# A nanobody against a phosphate ABC transporter substrate-binding protein

The starting design was a 120-residue nanobody (VHH), modelled against helices and an adjoining loop of a phosphate ABC transporter substrate-binding protein from a Gammaproteobacteria bacterium. All structures and binding effects described here were computed, not measured.

Target sequence: MFTASAKLLVAALLTAGCALARAADLYVICNAHVSLSPADVRDLFLGEKQFAGAVKLVPVDNGAAQTMFLGKVLQMNLAKYSTTWTKKSFRDGLNPPLVADSDAEALAMVKRTPGACSYVTTLAGVDVVVVSKQ

Starting nanobody: QVQLVESGGGMVQPGGSLRLSCAASGFSLALRPLSWVRRAPGKGPEWVSTIDSDSTVIDYADSVKGRFTISRDNAKNTLYLQMNSLKPEDTALYYCAKIVFGKRETKTYWGQGTQVTVSS

Co-folded model of the target and the binder:
Amino acid sequence: MFTASAKLLVAALLTAGCALARAADLYVICNAHVSLSPADVRDLFLGEKQFAGAVKLVPVDNGAAQTMFLGKVLQMNLAKYSTTWTKKSFRDGLNPPLVADSDAEALAMVKRTPGACSYVTTLAGVDVVVVSKQ
Amino acid sequence: QVQLVESGGGMVQPGGSLRLSCAASGFSLALRPLSWVRRAPGKGPEWVSTIDSDSTVIDYADSVKGRFTISRDNAKNTLYLQMNSLKPEDTALYYCAKIVFGKRETKTYWGQGTQVTVSS
């Protein structure tokens, strides 16, 4: 009787382990009036794209999800990302992205800032455009 | 706290060479990209070169490609610029610089600069 219960617990743990191995979702989000394709996200965050139509774009990094975003979307680490923006700032006079501390702050910055785009792992609330899910 | 001190400037004839150094204190260079920026008389700042923390990504302004070489020694906390085939147009105050990305601000740090003068 106790042996059968132990086997059930082991099976449940293995099933939970498989479910927990699933990668977290990452949502790229923009202010309500931004029209940006998923393909443009890389150019935005690397300083290669400053406008979507007439709208001046404002990339915002999210420190809580930045490592995931850089890896999944930009295929680079923080050191290479920082080098890209260092060059853009000195050579081209472009401002590097501000860094939000959390999903909640990134979402709030995107909602209140015309042209802003960021990324979050938990999508809550309204009045933002979801550009992609990774 | 954070200090960048440039050295190695001087007067040299066209075609000559100089090696600039930038010593850092109050922080480690090992984790940061670093840049050289120059300011010619009567002009604004002009980017010269950037090197990443492990020296695998290096870039130069077109005007200095092939003549200047940026390098770093992280153990000595020092940045270098080897300048060869110098031209009168390279005359400027040369700064090493870094950017610190903050939550609500970006800060740029640079020293007092070192003067390079190229004239016959």
């Amino acid at each position: 009787m106790f042996t059968a219960s132990a086997k059930l617990l082991v099976a449940a743990l293995l099933t939970a382990g498989c479910a927990l191995a699933r990668a977290a979702d990452l949502y790229v989000i923009c202010n309500a009036h931004v029209s940006l394709s998923p393909a443009d996200v890389r150019d935005l965050f690397l300083g290669e794209k400053q406008f979507a139509g007439a709208v001046k774009l404002v990339p915002v990094d999210n420190g809580a999800a930045q490592t995931m975003f850089l890896g999944k979307v930009l295929q680079m680490n923080l050191a290479k990302y920082s080098t890209t923006w260092t060059k853009k700032s000195f050579r081209d006079g472009l401002n590097p992205p501000l860094v939000a501390d959390s999903d909640a702050e990134a979402l709030a910055m995107v909602k209140r800032t015309p042209g802003a785009c960021s990324y979050v792992t938990t999508l809550a609330g309204v009045d933002v455009v979801v550009v992609s899910k990774q | 706290q954070v200090q960048l001190v440039e050295s190695g400037g001087g007067m040299v004839q066209p075609g000559g060479s100089l090696r600039l150094s930038c010593a850092a204190s109050g922080f480690s260079l090992a984790l940061r990209p670093l840049s050289w920026v120059r300011r010619a008389p009567g002009k604004g700042p002009e980017w010269v070169s950037t090197i990443d923390s492990d020296s695998t990504v290096i870039d130069y302004a077109d005007s200095v490609k092939g003549r200047f070489t940026i390098s770093r020694d992280n153990a000595k906390n020092t940045l270098y610029l080897q300048m060869n085939s110098l031209k009168p147009e390279d005359t400027a105050l040369y700064y090493c610089a870094k950017i610190v990305f903050g939550k609500r601000e970006t800060k740029t740090y640079w020293g007092q600069g070192t003067q390079v003068t190229v004239s016959s």

Residues were numbered sequentially along each chain, without an antibody scheme.

The binder's Ser35, Val37, Trp47, Ala97, Ile99 and Thr108 gathered around target Phe90. Nearby, binder Pro33 lay against target Ser82, Thr83 and Thr86, while binder Asp52 and Asp59 formed salt bridges with target Lys80 and Lys87, respectively. In the binder's CDR3 loop, Phe101 and Thr106 met target Pro96, Lys103 paired with target Asp101, and Arg104 paired with target Glu105.

Each round made changes to the template, the best binder so far, and was judged against it.

## The helical face and its charged rim

Round 1 combined Pro33→Ser + Ser35→Met + Thr106→Leu, and predicted affinity fell sharply. The original residues had touched the target from Ser82 through Phe90 to Pro96, but the variant could not be placed reliably. Methionine may have crowded target Phe90, although no single change could be blamed.

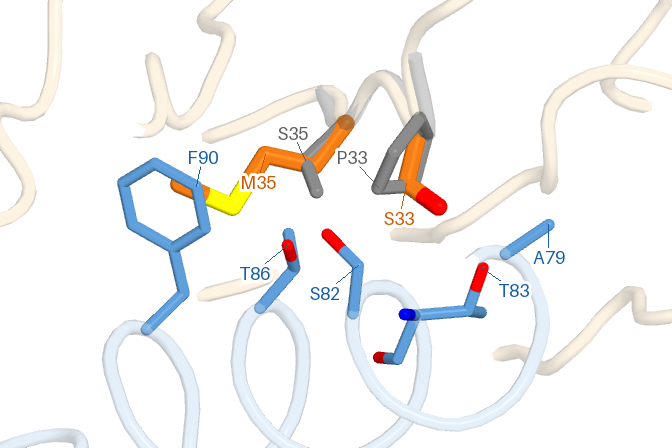
Pro33→Ser and Ser35→Met are laid onto the template's pose near target Ser82, Thr86 and Phe90, with old side chains gray, new ones orange and target residues blue. Here and below, any dashes link polar atoms that lie close in one sampled model; only those that persist from model to model count as bonds in the text.

With Pro33→Gly + Ala97→Leu + Ile99→Val, round 2 ranked far worse. Binder Ala97 and Ile99 had bordered target Phe90, and Pro33 had rested on the same helical face. No dependable pose emerged, so a looser CDR1 and a poorer fit around the ring remained only possible explanations.

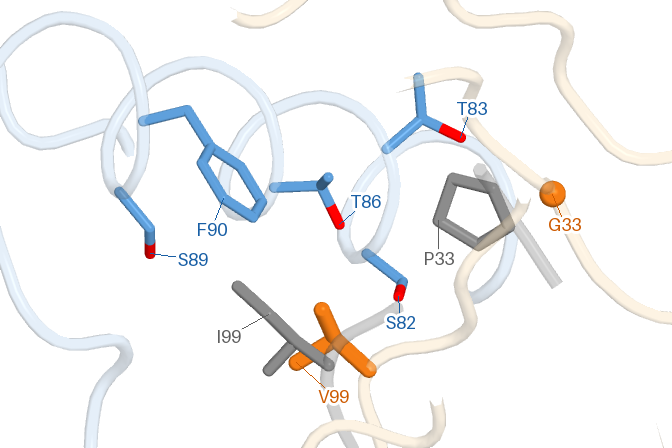
Ile99→Val and Pro33→Gly appear beside target Ser82, Thr86 and Phe90.

In round 3, Lys103→Ser left computed binding about level. The salt bridge to target Asp101 disappeared, as did the neighbouring one from binder Arg104, and serine only grazed target Leu98 and Val99. Binder Thr50 gained contact with target Thr83 and Thr86. Either this compensated or the charge pairs had contributed little, as is common where water competes for them.

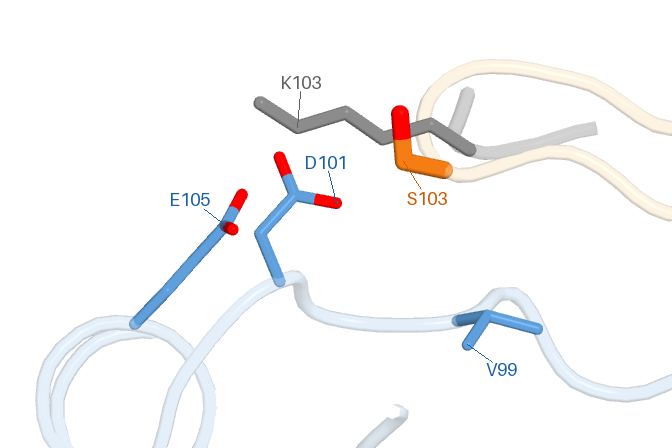
Lys103→Ser is shown with target Val99, Asp101 and Glu105.

Ser35→Thr + Ile99→Val, in round 4, ranked about the same as the template. Both new side chains still met target Phe90, though valine lacked isoleucine's contact with target Thr86. The pocket apparently tolerated one carbon added and another removed.

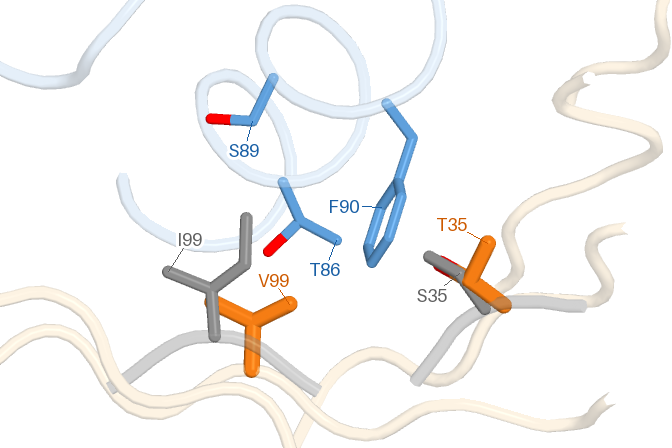
Ile99→Val and Ser35→Thr are drawn with target Thr86, Ser89 and Phe90.

Round 5 introduced Ser35→Tyr alone, and the modelled interaction became much weaker. The small serine had sat directly against target Phe90, whereas tyrosine gave no trustworthy pose. Together with the threonine and methionine variants, this suggested that position 35 had to stay small to leave room for the target's ring.

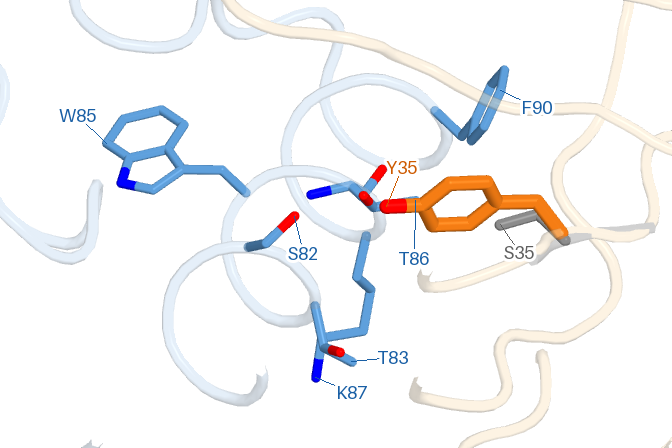
Ser35→Tyr is laid onto the template's pose among target Trp85, Thr86, Lys87 and Phe90.

## CDR3 and the target's loop

Gly102→Phe made little difference to predicted affinity in round 6. Glycine had only brushed target Val99, and phenylalanine found no lasting partner. A hydrophobic ring presumably offered little without a surface to bury it against.

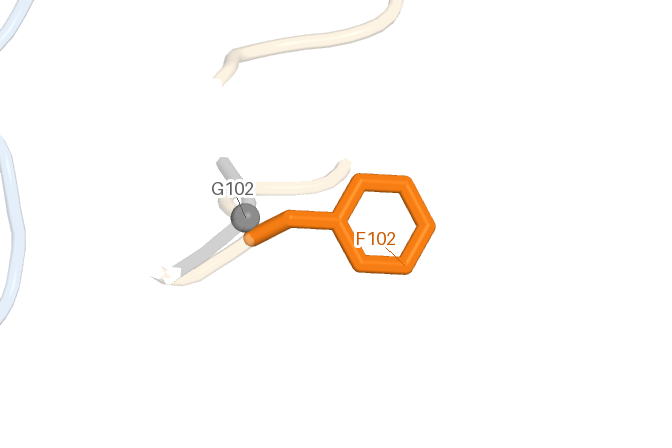
Gly102→Phe is shown with no target residue near enough to draw.

Round 7 paired Asp52→Leu + Phe101→Gln, and computed binding held roughly steady. Leucine met target Ala79 in place of Lys80 and Thr83. Glutamine left target Ser82 and Trp85, kept Pro96, reached Val99 and hydrogen-bonded to the Pro97 backbone. The pose shifted, adding a backbone hydrogen bond between binder Gly102 and target Val99 but costing some helix contacts, including that of binder Ser35 with target Phe90. Gains and losses may have cancelled.

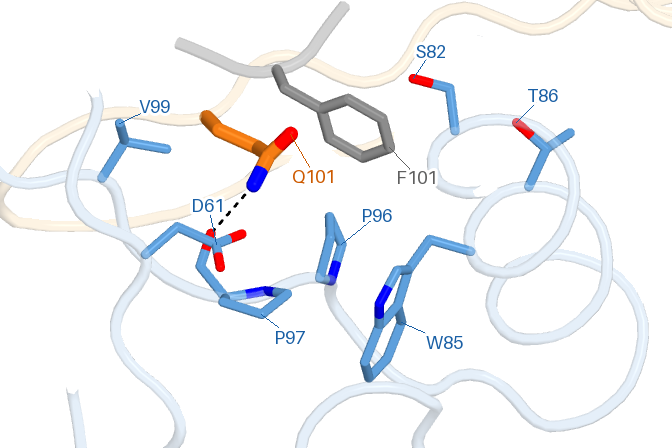
Phe101→Gln appears among target Ser82, Trp85, Pro96, Pro97 and Val99.

After Lys103→Ser + Arg104→Ser in round 8, the ranking was essentially unchanged. The salt bridges to target Asp101 and Glu105 gave way to glancing contacts around target Leu98, while binder Gly102 gained its backbone hydrogen bond. Removing arginine also took a positive charge away from target Arg112, which may have offset part of the loss.

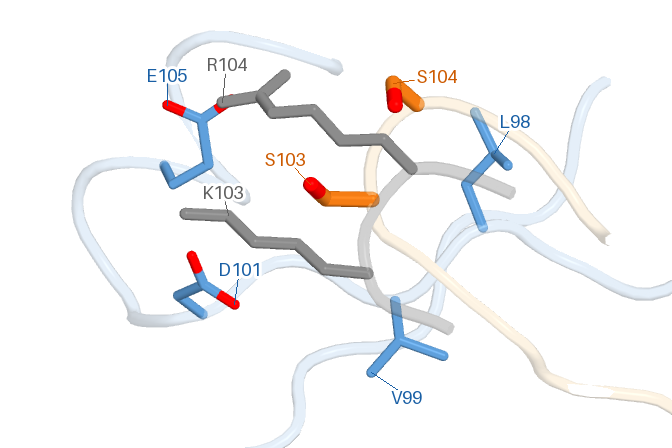
Lys103→Ser and Arg104→Ser are shown near target Leu98, Asp101 and Glu105.

Round 9 brought Asp52→Tyr + Phe101→Leu, with a large decrease in predicted affinity. The changes removed the carboxylate that had paired with target Lys80 and the ring that had lain against target Trp85 and Pro96. With no reliable placement for the variant, contacts could not explain the drop.

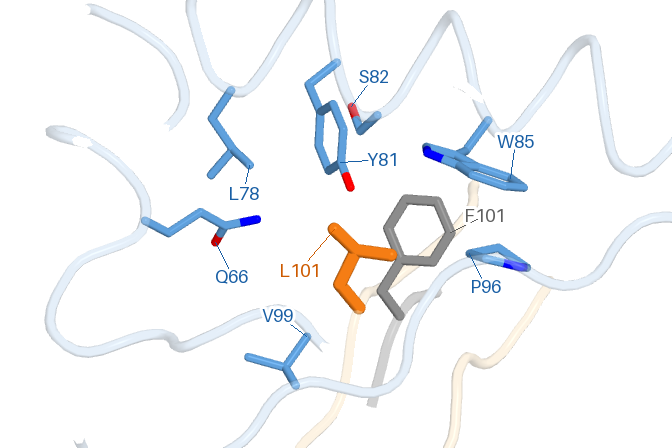
Phe101→Leu is drawn with target Tyr81, Ser82, Trp85 and Pro96.

Arg104→Tyr, in round 10, left the modelled interaction about as strong as before. Tyrosine gave up the salt bridge to target Glu105 and only skimmed target Leu98, again suggesting that the arginine was dispensable. The starting design was still the template.

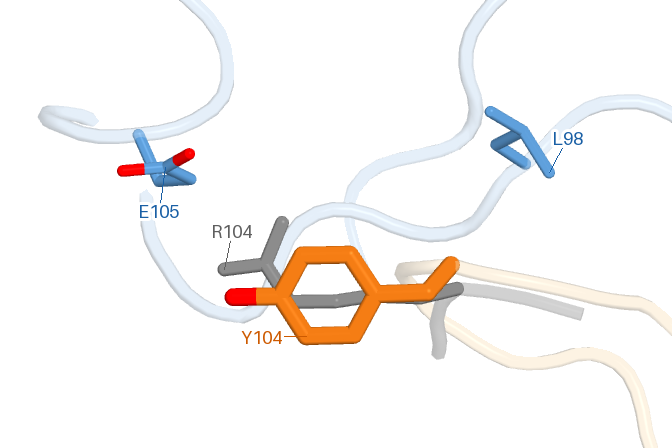
Arg104→Tyr appears beside target Leu98 and Glu105.

Round 11 introduced Phe101→Arg, and predicted affinity rose sharply. Arginine gave up target Ser82 and Trp85, lay along target Pro96 and Val99, hydrogen-bonded to the Pro97 backbone and formed a salt bridge with target Asp61. Binder Gly102 also bonded to the backbone of target Val99. Glutamine had made similar loop contacts in round 7 without a net gain, albeit alongside another change. The likely advantage was therefore arginine's reach and positive charge, which suited Asp61. This variant became the template.

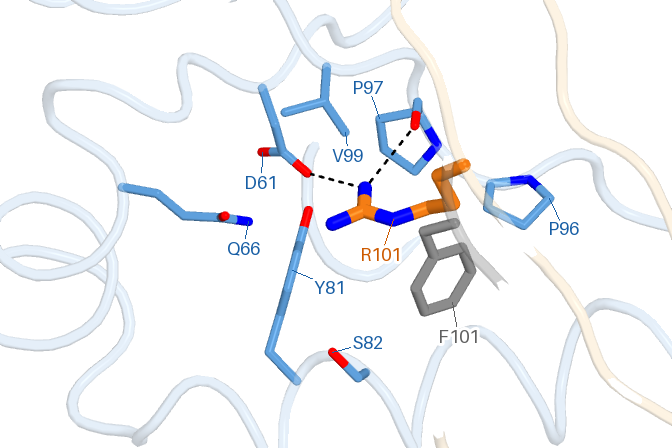
Phe101→Arg is shown with target Asp61, Pro96, Pro97 and Val99.

## The flanks of CDR3

In round 12, the binder's Glu105→Trp ranked worse. Both side chains made only faint contact with target Leu98, so the site itself explained little. Elsewhere, binder Val57 and Ile99 lost target Thr83 and Thr86, respectively, and binder Lys103 lost a salt bridge to target Glu105. The cost may have been indirect, through the seating of CDR3.

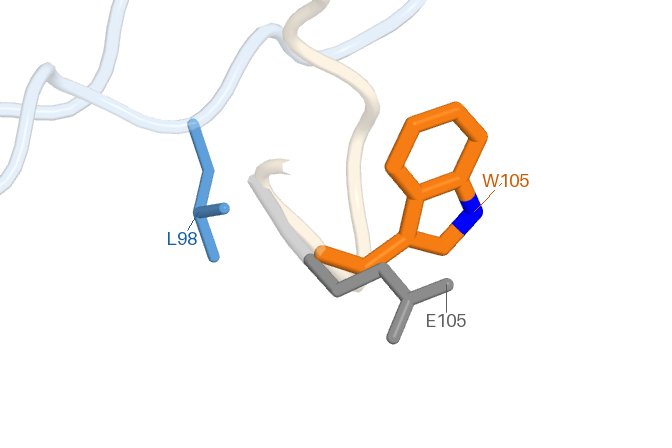
The binder's Glu105→Trp is drawn next to target Leu98.

Round 13 made the binder change Ile99→Val by itself, and computed binding went down. The shorter side chain kept target Phe90 but no longer reached target Thr86. The same loss had carried no evident cost in round 4, so the value of isoleucine's extra carbon seemed to depend on its surroundings, perhaps on binder position 35 or 101.

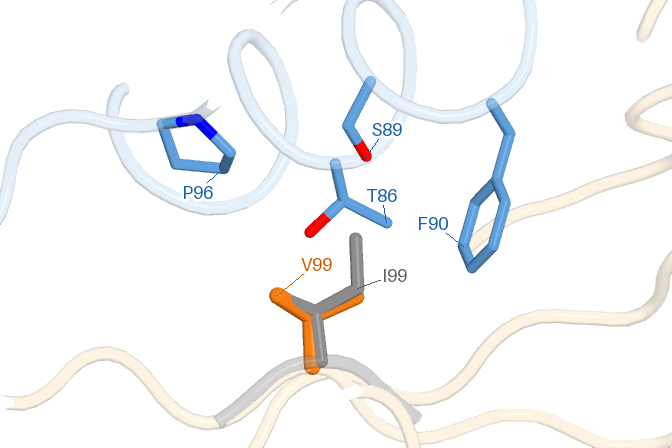
Ile99→Val appears with target Thr86, Phe90 and Pro96.

With Lys103→Leu in round 14, predicted affinity decreased. In this template, lysine had bridged to target Asp101 and Glu105, while leucine merely rested against target Ala100 and Glu105. Since serine had been tolerated earlier, the lost charge was probably not the whole cause. A bulky nonpolar group may have been a poor neighbour for these acidic residues.

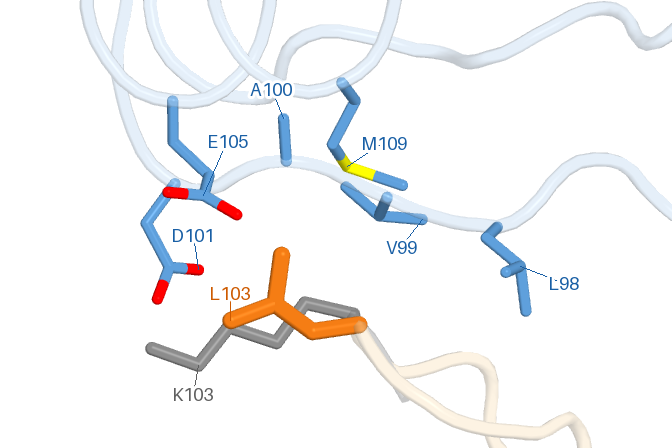
Lys103→Leu is shown near target Ala100, Asp101 and Glu105.

Round 15 combined Pro33→Ser + Lys103→Ser + Thr106→Asn, and the modelled interaction grew stronger. Both serines touched the target only lightly, giving up proline's contact with target Ser82 and lysine's salt bridges. Where threonine had leaned on target Pro96, asparagine hydrogen-bonded to its backbone. That bond, well suited to an amide, was a plausible source of the gain, but no variant isolated it. All three changes passed into the template.

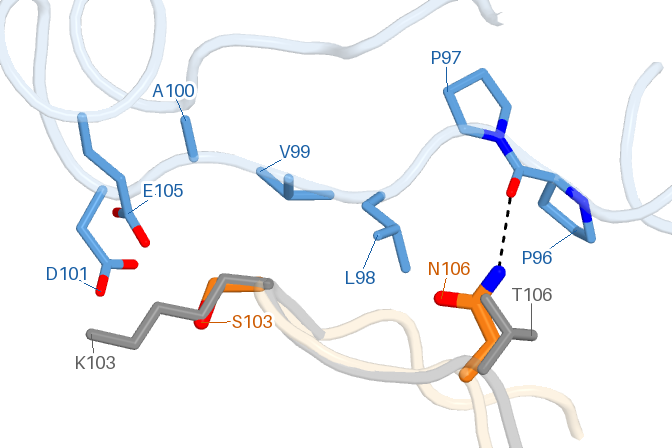
Lys103→Ser and Thr106→Asn are drawn along target Pro96, Leu98, Asp101 and Glu105.

## Across the helical face and the loop

Asp52→Met + Arg101→Gly + Thr108→Gly sent computed binding far down in round 16. The old residues had engaged target Ala79, the Asp61 and Pro96 region, and Phe90, respectively, and the variant had no credible pose. Losing arginine probably mattered, given round 11, but its share could not be separated from the rest.

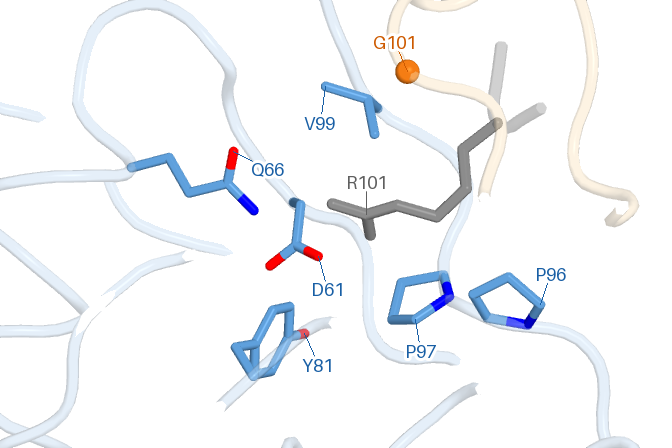
Arg101→Gly appears with target Asp61, Pro96, Pro97 and Val99.

Round 17 paired Ser33→Pro + Asp52→Ser and ranked better. The restored proline sat against target Ser82 and Thr86, where serine had hardly reached the helix. Binder position 52 touched target Ala79 both before and after, its aspartate having already lost the salt bridge to target Lys80. Firmer packing by the rigid proline, removal of an unpaired charge, or both could have helped. Both changes were kept.

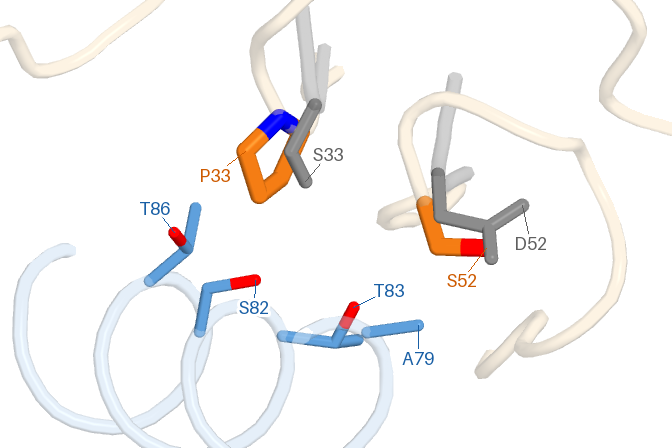
Ser33→Pro and Asp52→Ser are shown beside target Ala79, Ser82, Thr83 and Thr86.

## The whole interface

The round 17 variant was the best overall and ranked far better than the starting design, from which it differed by Asp52→Ser + Phe101→Arg + Lys103→Ser + Thr106→Asn. Its interface was predicted with confidence.

Final nanobody: QVQLVESGGGMVQPGGSLRLSCAASGFSLALRPLSWVRRAPGKGPEWVSTISSDSTVIDYADSVKGRFTISRDNAKNTLYLQMNSLKPEDTALYYCAKIVRGSRENKTYWGQGTQVTVSS

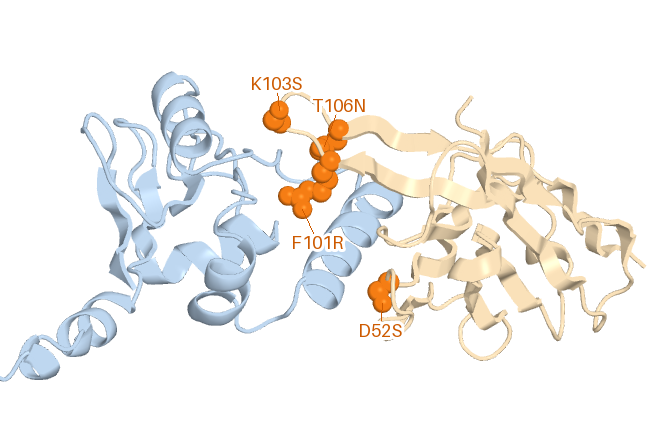
The whole final complex is shown with the target pale blue, the binder pale orange and the side chains that differ from the start as orange spheres.

On the helical face, the predictions favored a close-fitting pocket for target Phe90, lined by binder Ser35, Val37, Trp47, Ala97, Ile99, Thr108 and Trp110. Position 35 was best kept small, and isoleucine was the safer choice at 99. The best design also had proline at 33, a small neutral serine at 52, and Asp59 paired with target Lys87, though none of these was tested alone.

At the target's loops, the clearest preference was for arginine at binder position 101, a long, positive side chain able to reach target Asp61 and the Pro97 backbone. It was accompanied by hydrogen bonds from the binder's Gly102 backbone to target Val99, and from binder Asn106 to target Asn95 and the Pro96 backbone. Salt bridges from binder positions 103 and 104 appeared optional.

The predictions favored binders that avoided bulk at 35, leucine at 103 and tryptophan at 105, left room for the target's Phe90, and met its loops with well-placed polar groups.